The target was head decoration protein.

Target sequence: MTTAFPPKDPAAVLDYQVDWSAWLAEGETINEGAVAIAAPGLTVNPAGKTTAVSGGKVTFWLGGGVAETFCDVSCQVTTSAGRTDRRTIPLRVAARSIT

Starting minibinder sequence: SMKKEVLKFLKKELQFSDKLKEFFDFVYGRKGKKIISLFEKWEKASENDKDEVMFEMQTFLSKMWKQFEKEKAA

Folding the sequences together gives this model.
């Protein structure tokens, strides 16, 4: 089951997580060097941030974006068993109200 | 009206501003039955299920956004 990301302010630099644990077989791990994050219209891993793998979870950072647009964030993994899969998660970019 | 209720929902939950009026009209005009169905599904969902329905709504809107952008460029 995939959950939605909340709307992102263009000024925000936030970490996001994709949990592959239920998809992984017993003993199967994600190859950290083979993770690919694509997010056209956003900045992936700004200011020295990096993608990390821990316990079947992939964590990465997103910044930027143009307010009043919709972006797609994709996370592609390759595993210790040679399986490759990709998940695409919609992300709404919206200027947050000061109040 | 149902159209007003759907727009109110989008403003509250997805931070739609008045700048997205044209996009909203496009979505409602082309796929009004679909967006109404998703809105009603969200209203009826238990609190535990609302995130799943919101993912369906955002996925639908992202697809419609690509169509909207493509047609504006034509």
């Amino acid at each position: 089951m995939t959950t939605a990301f909340p709307p992102k302010d263009p000024a925000a630099v936030l970490d996001y997580q994709v949990d592959w644990s239920a998809w992984l077989a017993e003993g199967e791990t994600i190859n950290e060097g083979a993770v690919a994050i694509a997010a056209p219209g956003l900045t992936v891993n700004p200011a020295g941030k990096t993608t990390a793998v821990s316990g079947g979870k992939v964590t990465f950072w997103l910044g930027g974006g143009v307010a009043e647009t919709f972006c797609d964030v994709s996370c592609q993994v390759t595993t210790s068993a040679g399986r490759t899969d990709r998940r695409t998660i919609p992300l709404r970019v919206a200027a947050r109200s000061i109040t | 009206s149902m159209k007003k209720e759907v727009l109110k929902f989008l403003k509250k939950e997805l931070q739609f501003s008045d700048k997205l009026k044209e996009f909203f009209d496009f979505v409602y005009g082309r796929k009004g039955k679909k967006i109404i169905s998703l809105f009603e599904k969200w209203e009826k969902a238990s609190e535990n299920d609302k995130d799943e329905v919101m993912f369906e709504m955002q996925t639908f809107l992202s697809k419609m956004w690509k169509q909207f952008e493509k047609e504006k460029a034509a």

Nothing was measured in a lab: the structures were predicted, and each effect was judged by a computed score.

The first candidate combined p.Val6Ile and p.Gln15Leu, and predicted affinity rose. Binder position 6, in helix 1, made no lasting target contact either way. In the loop after that helix, Leu15 kept glutamine's packing against target Pro7 and Ala94 and its backbone hydrogen bond to Arg92, while also reaching Arg96. Binder Asp51 and Met54 gained contacts with target Thr3 and Ala4, respectively. Leucine plausibly suited the nonpolar proline and alanine, though its effect was not isolated. Both edits were kept.

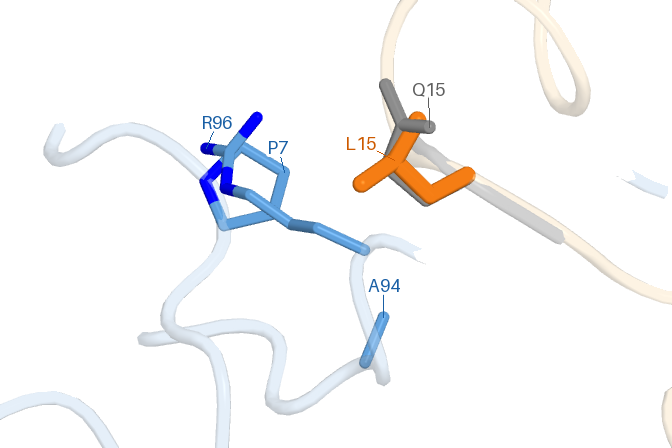
Binder edit p.Gln15Leu, with the old side chain gray, the new one orange, and target Pro7, Ala94 and Arg96 blue. Throughout, dashed lines are the polar contacts of just the one model drawn; a bond that most other predictions lack is treated as absent in the text.

Pairing p.Glu52Met with p.Trp65Val in helix 4 was computed to be strongly unfavorable. Position 52 exchanged packing against target Met1 for a glancing touch on Thr2. The small valine still met target Phe70 but lost Thr69, perhaps for lack of reach. Binder Phe23 and Asp51 also lost their contacts.

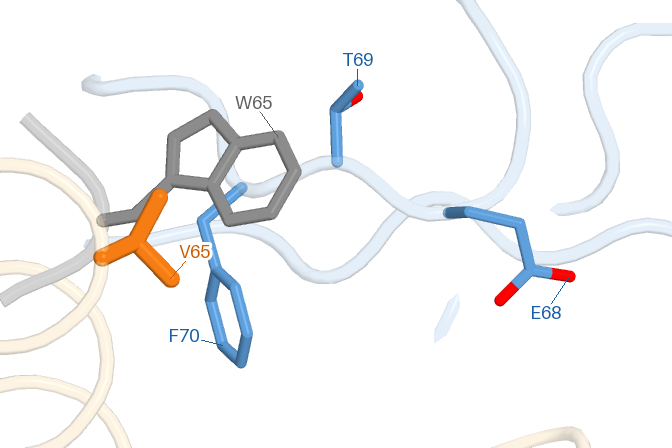
Edit p.Trp65Val beside target Glu68, Thr69 and Phe70.

In helix 2, p.Leu20Asn was predicted to stabilize the complex. Leucine had simply rested against target Glu68, whereas asparagine hydrogen-bonded to that residue's backbone and to target Arg92. Binder Phe16 now packed against Arg92 too. A polar side chain seemed a better match for this charged patch, and Asn20 was carried forward.

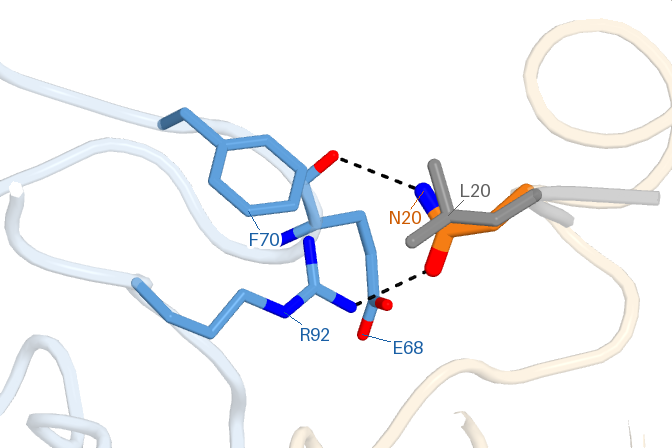
Edit p.Leu20Asn with target Glu68, Phe70 and Arg92.

With p.Gln58Tyr in helix 4, predicted affinity fell. Glutamine had hydrogen-bonded to the backbone of target Phe5 and lain against Pro90. Tyrosine packed more broadly, against target Ala4, Pro90 and Arg92, but that apparently did not repay the lost bond.

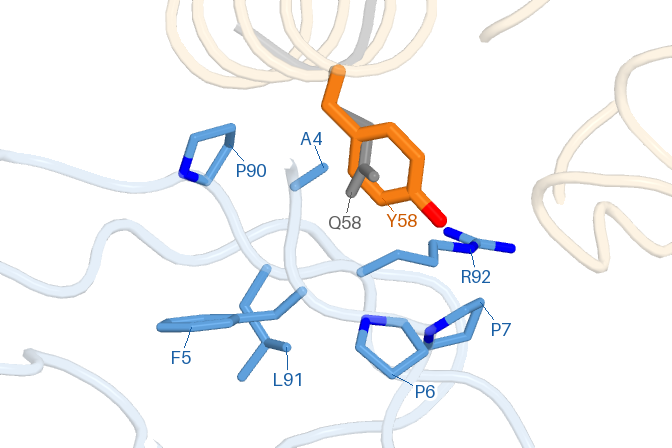
Edit p.Gln58Tyr among target Ala4, Phe5, Pro90 and Arg92.

The candidate carrying p.Glu13Asp and p.Leu14Ala in helix 1 was far inferior by the score. Glu13 had only grazed target Pro7, while Leu14 had made a backbone hydrogen bond to target Arg92. Alanine can make the same bond, so leucine's bulk may have mattered, but the binder could not be placed reliably enough to tell.

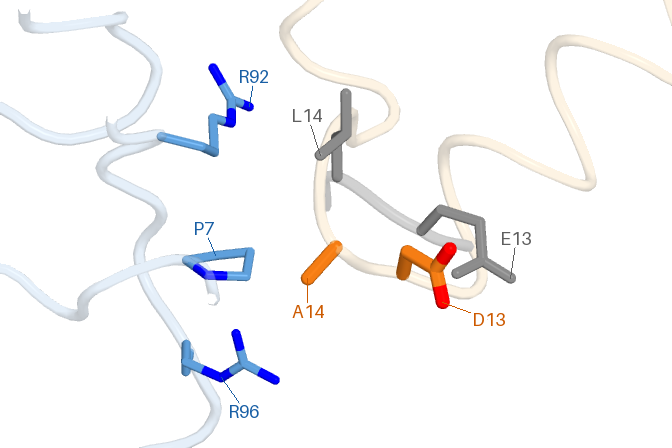
Edits p.Leu14Ala and p.Glu13Asp near target Pro7, Arg92 and Arg96.

Together, p.Leu15Glu in the loop and p.Thr59His in helix 4 were expected to reduce affinity sharply. Glu15 retained leucine's contacts and added a salt bridge to target Arg96, while position 59 still only brushed target Pro90. These contacts did not explain the drop.

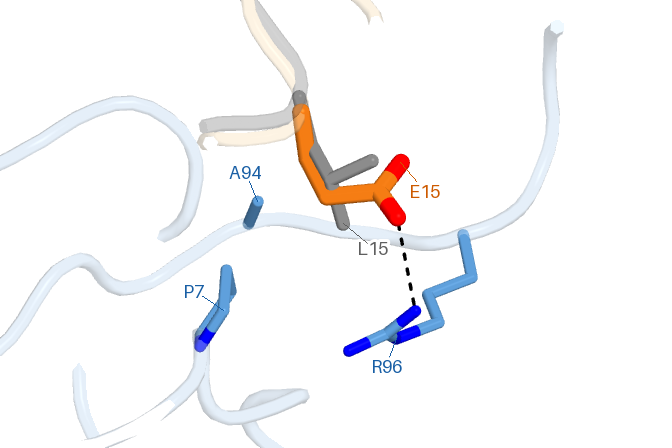
Edit p.Leu15Glu beside target Pro7, Ala94 and Arg96.

Combining p.Leu14Ala with p.Phe55Met was predicted to destabilize the complex greatly. In helix 4, Phe55 had covered a nonpolar patch formed by target Ala4, Ile89 and Pro90. No dependable bound arrangement emerged, just as in the earlier candidate containing Ala14, which cast suspicion on that shared edit without clearing methionine.

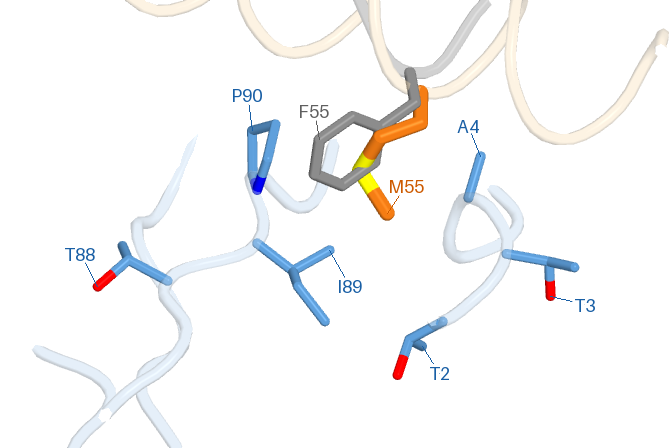
Edit p.Phe55Met with target Ala4, Ile89 and Pro90.

The helix 2 pair p.Asn20Asp and p.Lys21Leu was superior by the score to the best design so far. Aspartate replaced asparagine's hydrogen bonds with a salt bridge to target Arg92. That attraction may have outweighed both its proximity to the negative target Glu68 and the loss of binder Ser17's hydrogen bond to that residue. Position 21 made no consistent contact before or after, although leucine could have contributed indirectly. Both edits stayed.

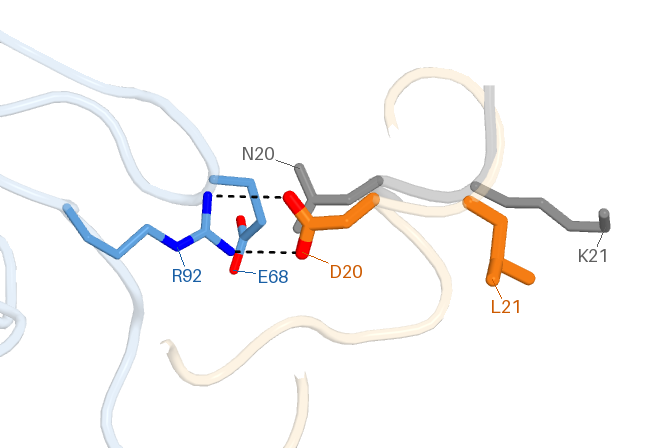
Edits p.Asn20Asp and p.Lys21Leu with target Glu68 and Arg92.

After p.Glu13Asp and p.Phe16Tyr, predicted affinity fell steeply. Position 13 still skimmed target Pro7. In the loop, Tyr16 held on to target Arg92 but lost Phe70, while binder Leu14 lost its packing against Arg92 and Leu15 its backbone bond there. The added hydroxyl may have unsettled the loop.

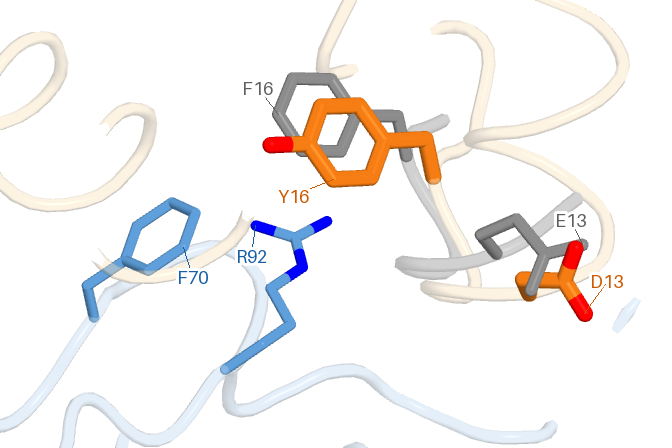
Edits p.Phe16Tyr and p.Glu13Asp with target Phe70 and Arg92.

The combination of p.Glu52Thr and p.Trp65Met left predicted affinity essentially unchanged. Position 52 traded packing against target Thr2 for a faint touch on Met1. Met65 preserved tryptophan's contacts with target Thr69 and Phe70 and added Glu68, suggesting that a long, flexible side chain could stand in for the ring. Binder Phe23 lost contact with target Phe70 at no evident net cost. Neither edit was adopted.

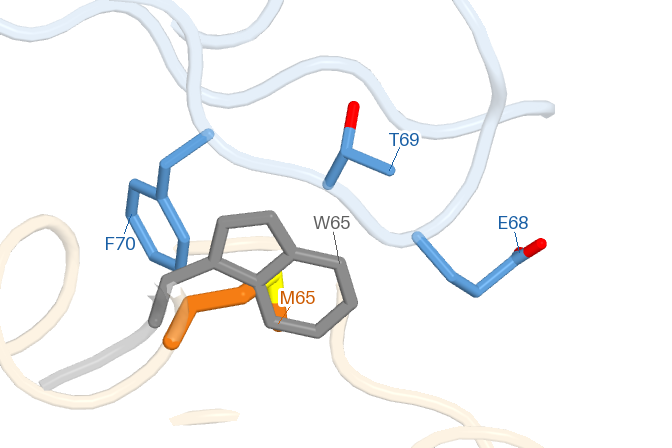
Edit p.Trp65Met beside target Glu68, Thr69 and Phe70.

On its own, p.Gln58Ile was computed to be unfavorable. Isoleucine packed against target Phe70 and Pro90, but its side chain could not hydrogen-bond to the Phe5 backbone. As with tyrosine, extra packing seemed a poor exchange for that bond.

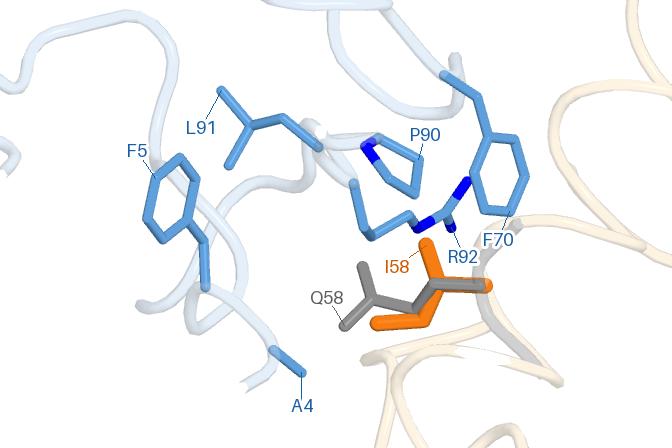
Edit p.Gln58Ile among target Phe5, Phe70 and Pro90.

A candidate with p.Phe55Thr and p.Ser62Trp, both in helix 4, was markedly inferior by the score. Thr55 hydrogen-bonded to the backbone of target Ala4 but gave up the ring's packing against Thr2, Ala4, Ile89 and Pro90. Trp62 spread across the target's strands, while serine's hydrogen bond and binder Lys66's salt bridge, both to target Asp72, disappeared. Either trade could have been costly.

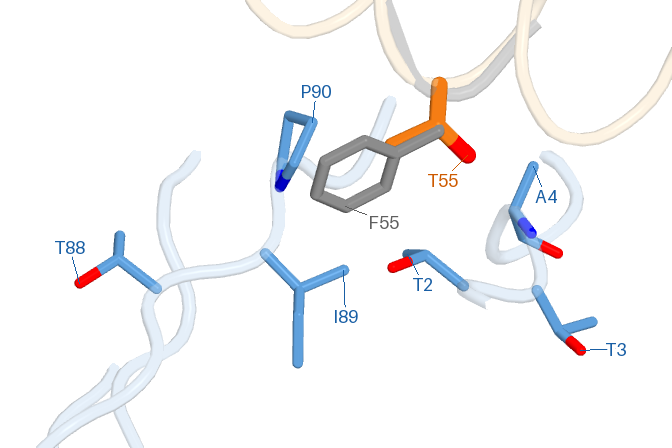
Edit p.Phe55Thr near target Thr2, Ala4, Ile89 and Pro90.

The single edit p.Asp20Leu was expected to reduce affinity greatly. Restoring the starting residue removed the salt bridge to target Arg92, and binder Leu14 and Phe16 stopped packing against that arginine. Binder Ser17 regained its bond to target Glu68, evidently too little compensation. This supported the idea that Arg92 needed a polar partner here.

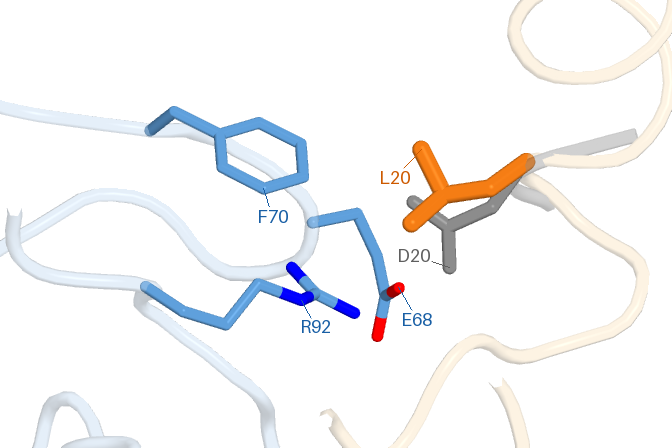
Edit p.Asp20Leu with target Glu68, Phe70 and Arg92.

Introducing p.Asp20Gln with p.Gln58Trp was computed to be highly unfavorable. The edits replaced the side chains that had bonded to target Arg92 and the Phe5 backbone. The binder's placement became uncertain, so no new contacts could be trusted.

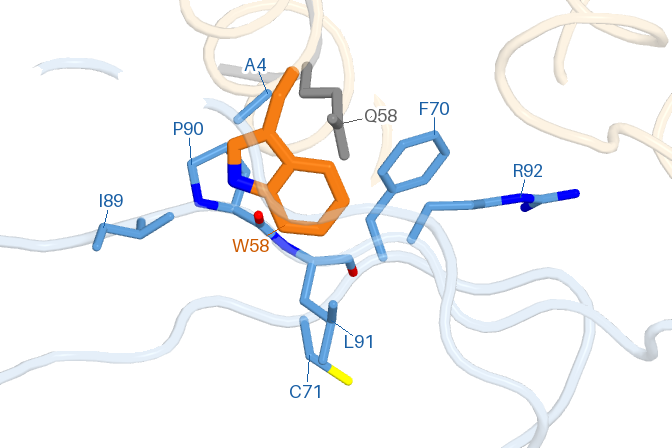
Edit p.Gln58Trp, overlaid on the earlier design's pose, among target Ala4, Phe70, Pro90 and Arg92.

With p.Lys11Glu and p.Ser62His, predicted affinity fell a long way. Position 11, in helix 1, had no persistent target contact in either form. His62 kept a hydrogen bond to target Asp72, added another to the Phe70 backbone, and packed against both residues and Cys71. The richer contacts offered no explanation for the decline.

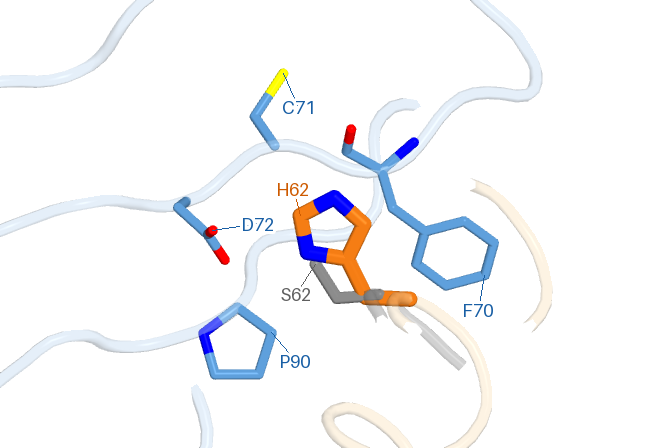
Edit p.Ser62His beside target Phe70, Cys71 and Asp72.

The candidate joining p.Phe55Asn and p.Gln58Ser in helix 4 was far inferior by the score to the best design so far. Asn55 still lay against target Thr2 and Ala4 but no longer reached Ile89 or Pro90. Ser58 kept contact with target Pro90 and lost the hydrogen bond to the Phe5 backbone. Both side chains may have been too short for their jobs, though their effects could not be separated.

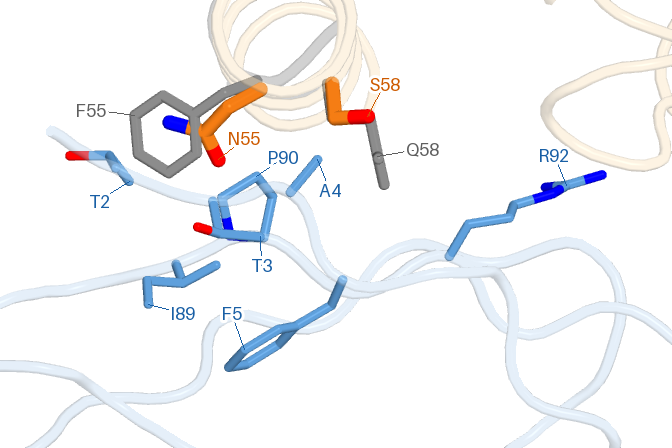
Edits p.Phe55Asn and p.Gln58Ser among target Thr2, Ala4, Phe5, Ile89 and Pro90.

In helix 4, p.Leu61Tyr plus p.Trp65Leu was predicted to destabilize the complex severely. Both positions kept their contacts, including those with target Phe70. However, binder Phe16 and Phe23 lost that ring, and Leu15 lost its backbone bond to target Arg92. Reshaping the hydrophobic cluster may have displaced its neighbors.

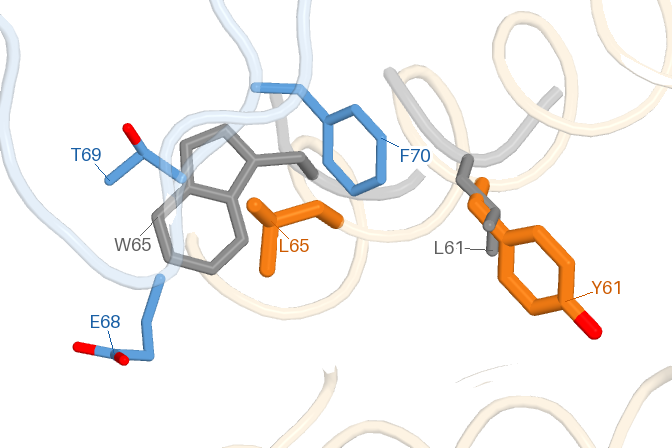
Edits p.Trp65Leu and p.Leu61Tyr beside target Glu68, Thr69 and Phe70.

Making p.Phe55Ala alongside p.Gln58Trp was expected to reduce affinity drastically. Alanine removed the ring that had covered target Ala4, Ile89 and Pro90, and tryptophan replaced the glutamine bonded to the target Phe5 backbone. As in the earlier candidate with Trp58, no reliable binding position emerged, so the bulky residue was a suspect, but contacts could not settle the cause.

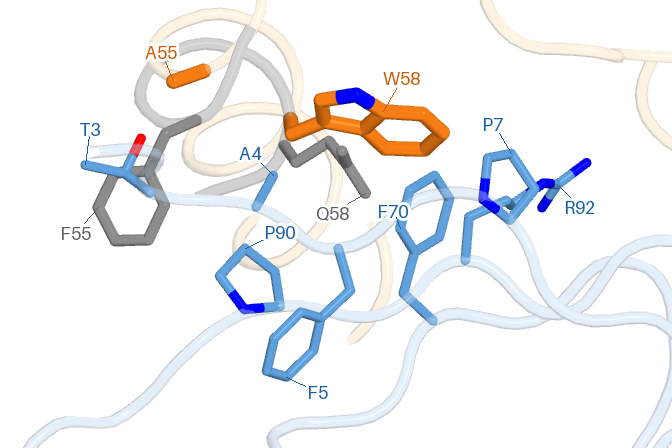
Edits p.Gln58Trp and p.Phe55Ala near target Ala4, Phe5, Phe70 and Pro90.

The best design overall was the candidate that introduced Asp20 and Leu21. Relative to the start, it carried p.Val6Ile, p.Gln15Leu, p.Leu20Asp and p.Lys21Leu. It was far superior to the starting design by the score, and its interface was predicted with confidence.

Final minibinder sequence: SMKKEILKFLKKELLFSDKDLEFFDFVYGRKGKKIISLFEKWEKASENDKDEVMFEMQTFLSKMWKQFEKEKAA

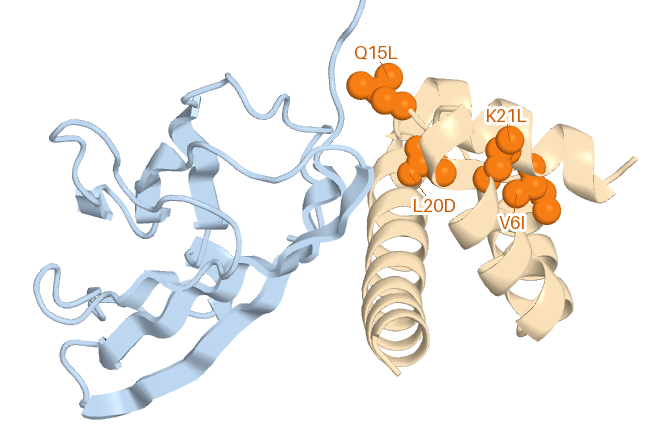
The whole final complex, with the target pale blue, the binder pale orange, and the side chains that differ from the start as orange spheres.

The predictions favored a binder that surrounded target Arg92. Binder Leu14 and Leu15 made backbone hydrogen bonds to it, Leu14 and Phe16 packed against it, and Asp20 supplied a salt bridge. The clearest lesson was to put a short polar or acidic side chain at position 20, where both asparagine and aspartate were superior to leucine by the score. At position 15, leucine was favored against target Pro7, Ala94 and Arg96, though only paired edits tested it.

Along helix 4, the predictions favored a large nonpolar side chain at position 55, where phenylalanine covered target Ala4, Ile89 and Pro90, and glutamine at 58 to bond with the target Phe5 backbone. The small, polar Ser62 and positive Lys66 met target Asp72. Binder Phe16, Phe23, Leu61 and Trp65 formed a hydrophobic cluster around target Phe70, with methionine apparently tolerated at 65.

The computed outcomes argued most directly against leucine at binder position 20 and against trading Gln58's hydrogen bond for more packing. With less certainty, because the edits came in pairs, they also discouraged shrinking Leu14 or Phe55, putting tyrosine at 16 or 61, enlarging Ser62, and using valine or leucine at 65. A longer list of contacts was no guarantee of higher predicted affinity.